# Reading a minibinder interface on a response regulator

The target is a DNA-binding response regulator from Bacteroidota, or possibly one domain of it: MRILIAEDEKKLAGFIQQGLIQAGYLTEVCHDGSEALEMAVKNEFDLILLDLMLPGINGFDFLKNLRTFGAETPVIIISAIADSRQVVQGLDLGAVDYIRKPFEWDELLARIRIVSRFSGSGGQQKIRIEDLEIDIPSRKVKRGTVEIELTSKEFVLLEYLMRNANLVLTKNQLLENAWNMNFDPESNIVEVYMHQLRKKIDKGFDRQLIKTVIGAGYMLKGEKQ

The starting design is a 63-residue minibinder: MKLPPSMSEKTARAVRLMTEKMVEPLAREIGEPQTRSFDFFYIDKAGRRQKLTVRMHVEPEHR

In silico complex, binder last:
Amino acid sequence: MRILIAEDEKKLAGFIQQGLIQAGYLTEVCHDGSEALEMAVKNEFDLILLDLMLPGINGFDFLKNLRTFGAETPVIIISAIADSRQVVQGLDLGAVDYIRKPFEWDELLARIRIVSRFSGSGGQQKIRIEDLEIDIPSRKVKRGTVEIELTSKEFVLLEYLMRNANLVLTKNQLLENAWNMNFDPESNIVEVYMHQLRKKIDKGFDRQLIKTVIGAGYMLKGEKQ
Amino acid sequence: MKLPPSMSEKTARAVRLMTEKMVEPLAREIGEPQTRSFDFFYIDKAGRRQKLTVRMHVEPEHR
């Protein structure tokens, strides 16, 4: 799940970004409403965290422009403004929720989880990248016409890679999202499982989908279907 | 496309990209003449809230 953070206060934006990365989200940060709109038009985000007080394009106009573009990306407003008229205006423009500043971190996470639950389950029961397909409810995996047997851990790892296809995922992101670890275990468990996964889904096929990005992490690369 | 000189470069880049992305599907399949327009809202260099209306038109030549 990829989140755009549109917040002009750099310290707060950095705090939100680091917390969301630790919770297993991919993030981008913008400090200007025009920059945020460019990013949202150029890239596909699953959620936007939007400050109403942005330079360039204010938060209300950002939301208007985004919906005019035809993007249905969920937007959670984060605002110091407590006025009920402005809250109603944001919701009427199509925000799915709002959070008043200052906010509790656990409250923000809970509201993001609600949005991610509807986005993730509402859109996909199967994920397909090139000829690689997974069926999330049944945990079945196939490459072309070949059904592939994965362990539970291998499936969770592959699902995370496929949901984030064409993005570089760090060792720490993989540990947190596939192993629920928020620390480096001083082992090569990620490397071992990646090797095992490659042997099952890439070995013996013409196209290798799993890439190592030296010094950065891993990526499943391919055309989304 | 000619944009107001009071618009910042960042805002100009955003509206140009938005327009390009909205024109692409119209230009891909030109059959009947099509016109589409949208309003774009922004804060100009003087701090004033402005509305730009962008009009896009495609048509087959001599059809």

The target's site combines nonpolar L37, V41, I57 and F69 with polar and charged residues such as S34, E35, E38, D61, K64, N65 and T68. The binder meets it with its first helix, its first strand and part of its second strand. All structures and binding outcomes here come from computation, and none has been measured.

Each variant is compared with the parent sequence, the best design up to that point. Mutated positions always belong to the binder.

## The first strand and the first helix

Problem: What does I to T at position 43, on the first strand, do?

Solution: The modelled interaction gets stronger, and the mutation is kept. T43 retains the backbone hydrogen bond to target G56 but gives up isoleucine's packing there, while binder R49 stops packing on target D61. These losses do not explain the gain, though a polar side chain may suit this spot.

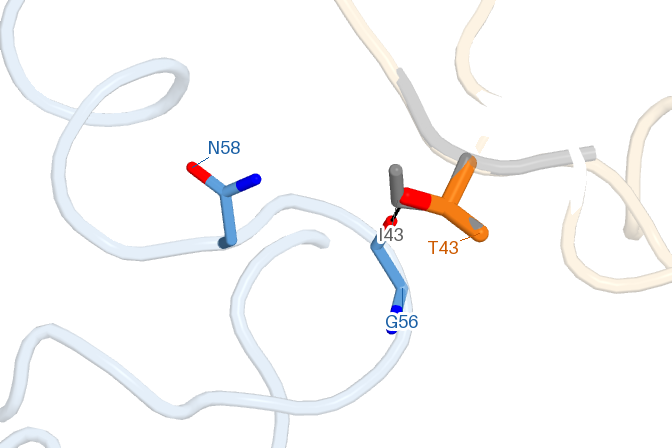
I to T at position 43 near target G56 and N58, with the old side chain gray, the new one orange and target residues blue. Only one of the repeated predictions is pictured each time, with dashes for its possible hydrogen bonds; the text follows the consensus of the predictions, so the two can differ.

Problem: What follows from V to F at position 15, P to R at 25, S to T at 37 and F to L at 40?

Solution: The calculation favors this variant, which becomes the parent sequence. On the helix, F15 packs against target L37 and I57, and R25 packs on target F69 and hydrogen-bonds to its backbone; neither predecessor made steady contact. On the strand, L40 keeps target N65 but leaves L37 and I57, while T37 makes no steady contact. The helix seems to take over a nonpolar patch from the strand, though no single mutation can be credited.

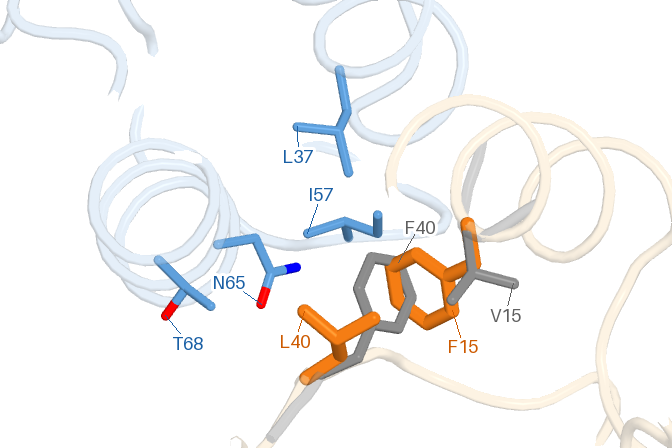
F to L at position 40 and V to F at 15, with target L37, I57, N65 and T68.

## The helix face over target L37

Problem: How does A to K at helix position 14 fare?

Solution: It is predicted to weaken binding greatly and is dropped. A14 packs on target S34, L37 and E38. Lysine gains a salt bridge to E38 and reaches E35, but loses L37, and binder T11 loses its hydrogen bond to S34 and its packing on I57. The longer side chain probably disturbs a close fit that one salt bridge cannot replace.

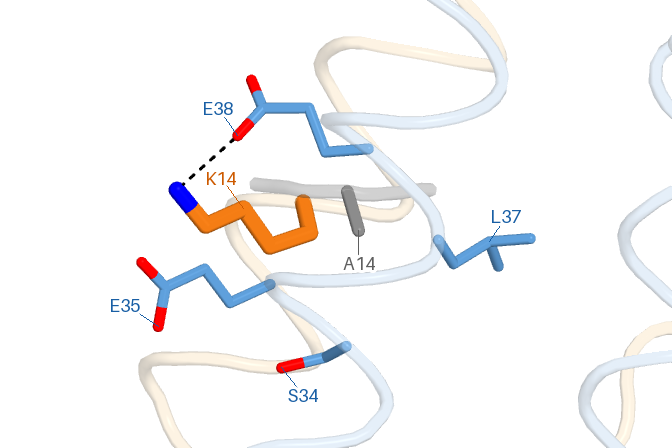
A to K at position 14, with target S34, E35, L37 and E38.

Problem: What about F to H at position 15 with F to M at 38?

Solution: The modelled interaction gets much weaker, so the parent sequence stays. H15 only grazes target L37 and I57, whereas M38 still packs on target T68. Binder T43 also loses its bond to G56. A smaller, more polar ring likely covers the nonpolar patch poorly, but the two mutations are not separated.

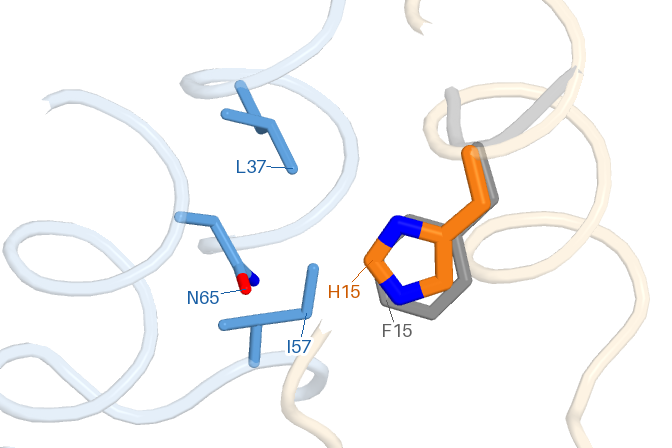
F to H at position 15, with target L37, I57 and N65.

## The strand beside target D61 and K64

Problem: What happens with K to Q at position 10, M to F at 22, F to W at 38 and F to Q at 41?

Solution: The calculation strongly disfavors the set, and it is discarded. Neutral Q10 loses lysine's salt bridge to target E35. F22, W38 and Q41 keep their predecessors' partners, but binder M18 leaves target T68, and the bond from binder T43 to G56 disappears. Lost charge pairing and a shifted strand may both contribute.

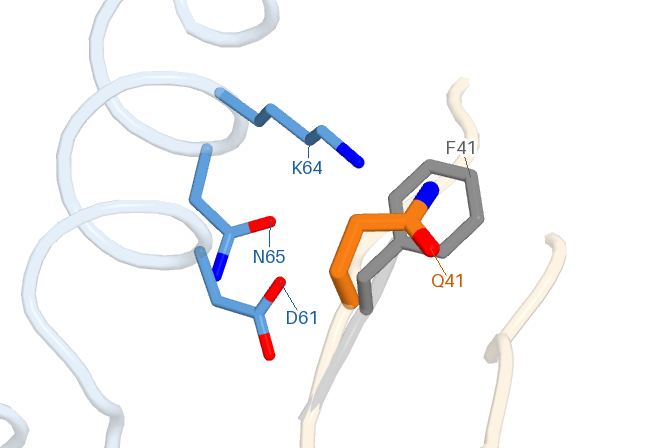
F to Q at position 41, with target D61, K64 and N65 and the old binder laid onto the new pose.

Problem: How does K to N at position 10 work with F to H at 41?

Solution: This pair is predicted to weaken binding and is not kept. N10 also forfeits the salt bridge to target E35. H41 preserves phenylalanine's packing on target D61 and K64 and its backbone hydrogen bond to N65, yet binder T43 again loses G56. Either mutation could be responsible.

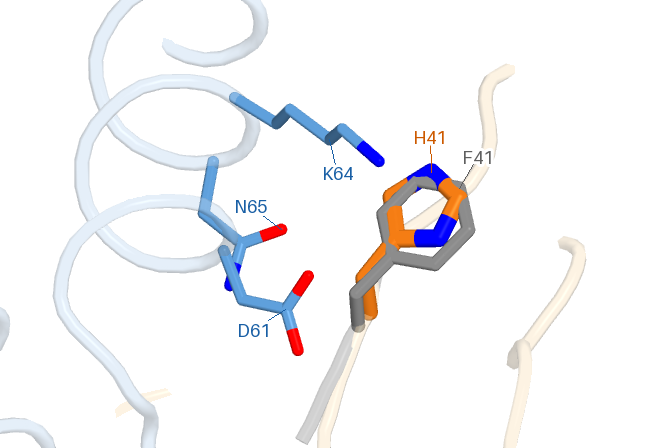
F to H at position 41, with target D61, K64 and N65.

Problem: What comes of R to Y at helix position 13 and F to E at 41?

Solution: The modelled interaction becomes far weaker, and the parent sequence stands. Y13 packs on target E38 but lacks arginine's salt bridge. E41 pairs with target K64 while placing a negative charge near D61, so repulsion may offset the attraction. The links from binder K10 to E35 and from T43 to G56 also break.

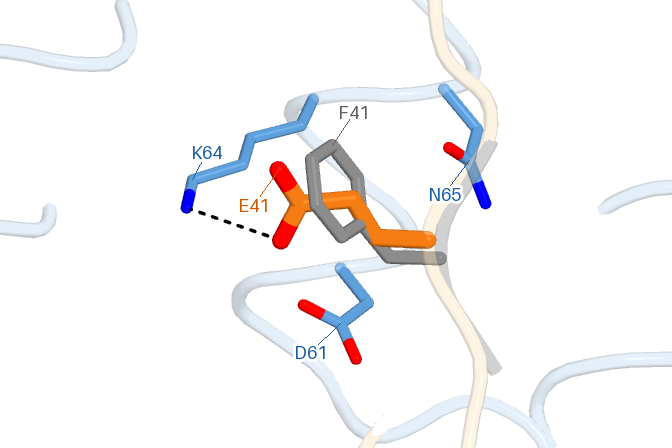
F to E at position 41, with target D61, K64 and N65.

## The middle of the helix and its surroundings

Problem: What is the effect of K to L at position 10, F to L at 15, M to Y at 18 and Y to H at 42?

Solution: The variant is heavily disfavored by the calculation and set aside. It cannot be placed reliably on the target, so its contacts are unknown. In the parent sequence, K10 pairs with target E35, F15 covers L37 and I57, and M18 packs on V41, T68 and F69; Y42 makes only slight contact. Changing several helix anchors together may be too disruptive.

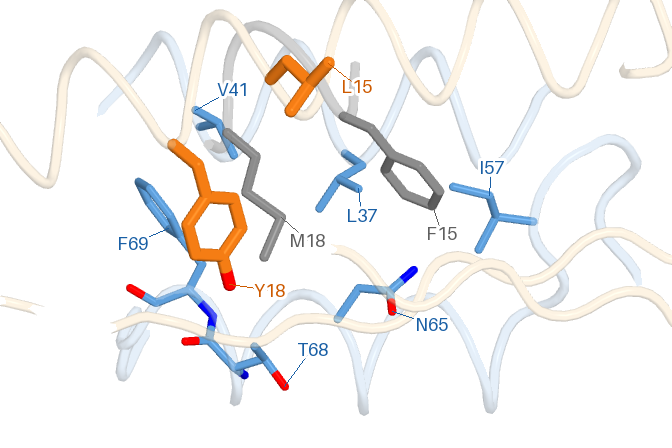
M to Y at position 18 and F to L at 15, laid onto the earlier design's pose, with target L37, V41, I57, N65, T68 and F69.

Problem: What do T to V at helix position 19 and G to E at loop position 31 do?

Solution: They are predicted to strengthen binding, and both enter the parent sequence. Neither position contacts the target steadily, before or after, and binder R25 stops packing on target F69. The contacts leave the gain unexplained; an effect on the binder's own fold is possible.

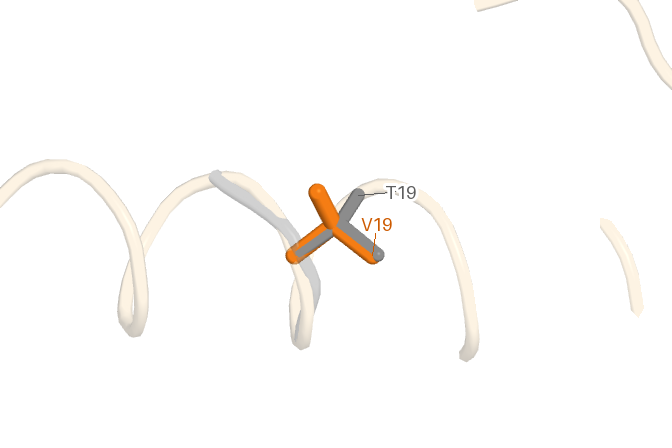
T to V at position 19, with no target residue close enough to draw.

Problem: How does R to P at position 49, on the second strand, turn out?

Solution: The modelled interaction is essentially unchanged, and R49 stays. Proline loses arginine's packing and salt bridge with target D61, but also removes a positive charge near target K64. These effects may roughly cancel.

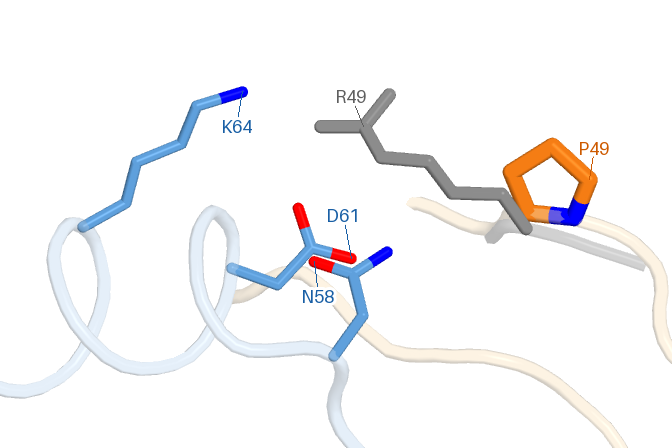
R to P at position 49, with target N58, D61 and K64.

## Where helix and strand meet the target

Problem: What results from K to R at position 10, F to R at 15, F to N at 38 and L to F at 40?

Solution: Binding is predicted to weaken sharply, and the variant is dropped. No dependable pose emerges. R15 would bring a charge to nonpolar target L37 and I57, and N38 removes the ring that rests on target T68. Both are plausible causes, but neither is isolated.

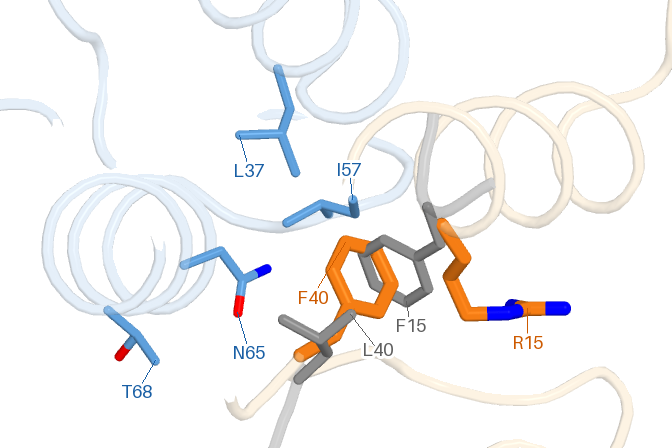
L to F at position 40 and F to R at 15, with target L37, I57, N65 and T68.

Problem: What about M to L at position 1, A to L at 14, F to L at 15 and L to F at 40?

Solution: The calculation strongly disfavors this combination, leaving the parent sequence in place. L14 keeps alanine's partners, F40 packs on target N65 without regaining L37 or I57, and position 1 stays out of contact. L15 loses phenylalanine's hold on that patch, while binder T11 leaves I57 and M18 leaves L37. Extra bulk at 14 and less at 15 may both spoil the fit.

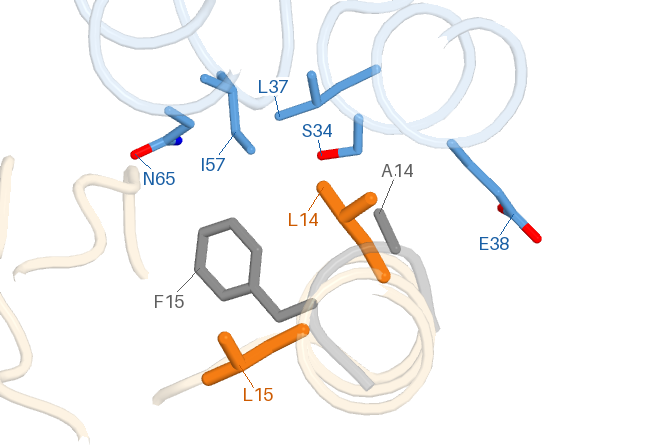
A to L at position 14 and F to L at 15, with target S34, L37, E38, I57 and N65.

Problem: What does D to E at strand position 39 change?

Solution: Predicted binding stays about level, and D39 is retained. Both acids only brush target N65 and T68, which may explain why length matters little. Binder K10 gains a salt bridge to target D32 without clear benefit.

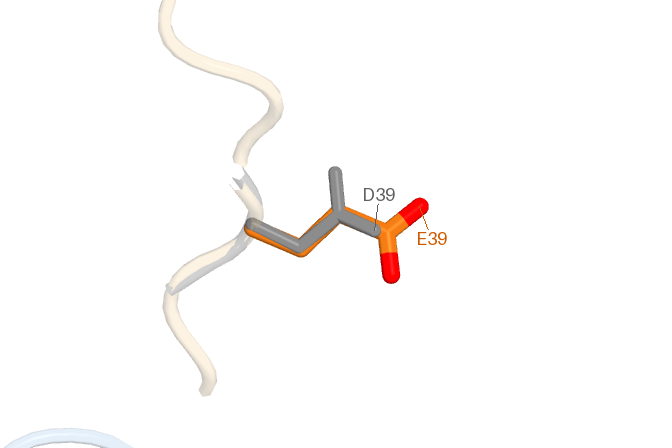
D to E at position 39, with no target residue close enough to draw.

Problem: How do L to E at helix position 17 and F to A at 41 fare?

Solution: The modelled interaction gets weaker, and neither is adopted. E17 packs on target V41 and K42, as leucine does, without forming a salt bridge. A41 keeps D61 and the backbone bond to N65 but loses K64, and binder T43 loses G56. Reduced packing along the strand may contribute.

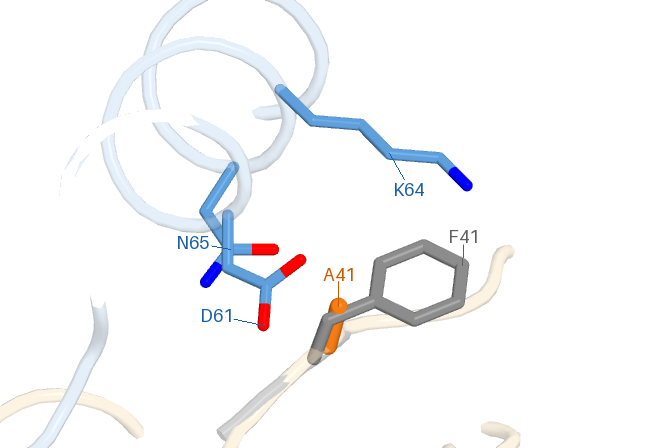
F to A at position 41, with target D61, K64 and N65.

Problem: What happens with F to Y at position 15 and L to I at 40?

Solution: The pair is disfavored by the calculation and is not carried forward. Y15 still covers target L37 and I57 and adds a hydrogen bond to N65. However, I40 largely loses leucine's packing on N65, and binder F41 loses its backbone bond to it. The new hydroxyl may compete with the strand, or isoleucine's branching may displace it.

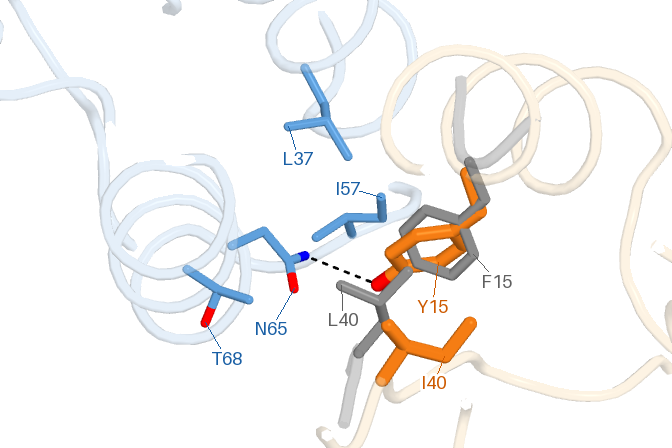
F to Y at position 15 and L to I at 40, with target L37, I57, N65 and T68.

## The whole interface

The best design overall carries F15, V19, R25, E31, T37, L40 and T43. The calculation favors it far above the start and places it confidently: MKLPPSMSEKTARAFRLMVEKMVERLAREIEEPQTRTFDLFYTDKAGRRQKLTVRMHVEPEHR

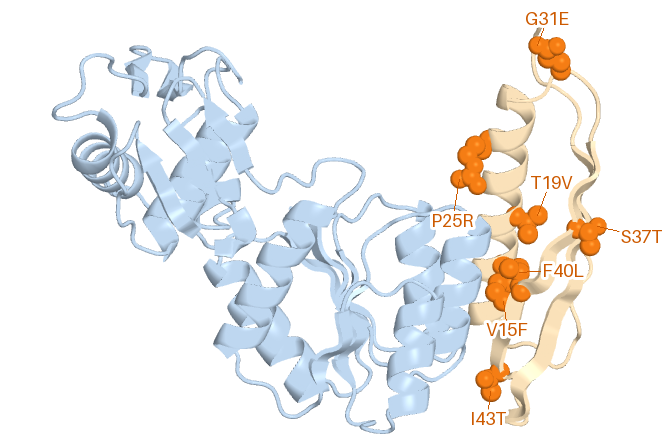
The final complex, with the target pale blue, the binder pale orange and side chains that differ from the start as orange spheres.

The predictions favor a closely fitting binder helix, with small alanine at 14 and phenylalanine at 15 over target L37 and I57. Nonpolar L17, M18 and M22 extend the packing across target V41, T68 and F69. Positive side chains at 10 and 13 meet target E35 and E38, while binder T11 hydrogen-bonds to S34 and R25 to the backbone of F69.

On the strand, they favor phenylalanine at 38 against target T68, leucine at 40 against N65, phenylalanine at 41 across D61 and K64, and threonine at 43, with backbone bonds to N65 and G56. Positions 39 and 49 tolerate the substitutions tried.

The calculations argue against bulk at 14, smaller or more polar residues at 15 and 41, and losing the positive charges at 10 and 13. Apart from lysine at 14, these warnings rest on combined mutations, so each is tentative. An added salt bridge or hydrogen bond is not enough to strengthen predicted binding when the surrounding fit suffers.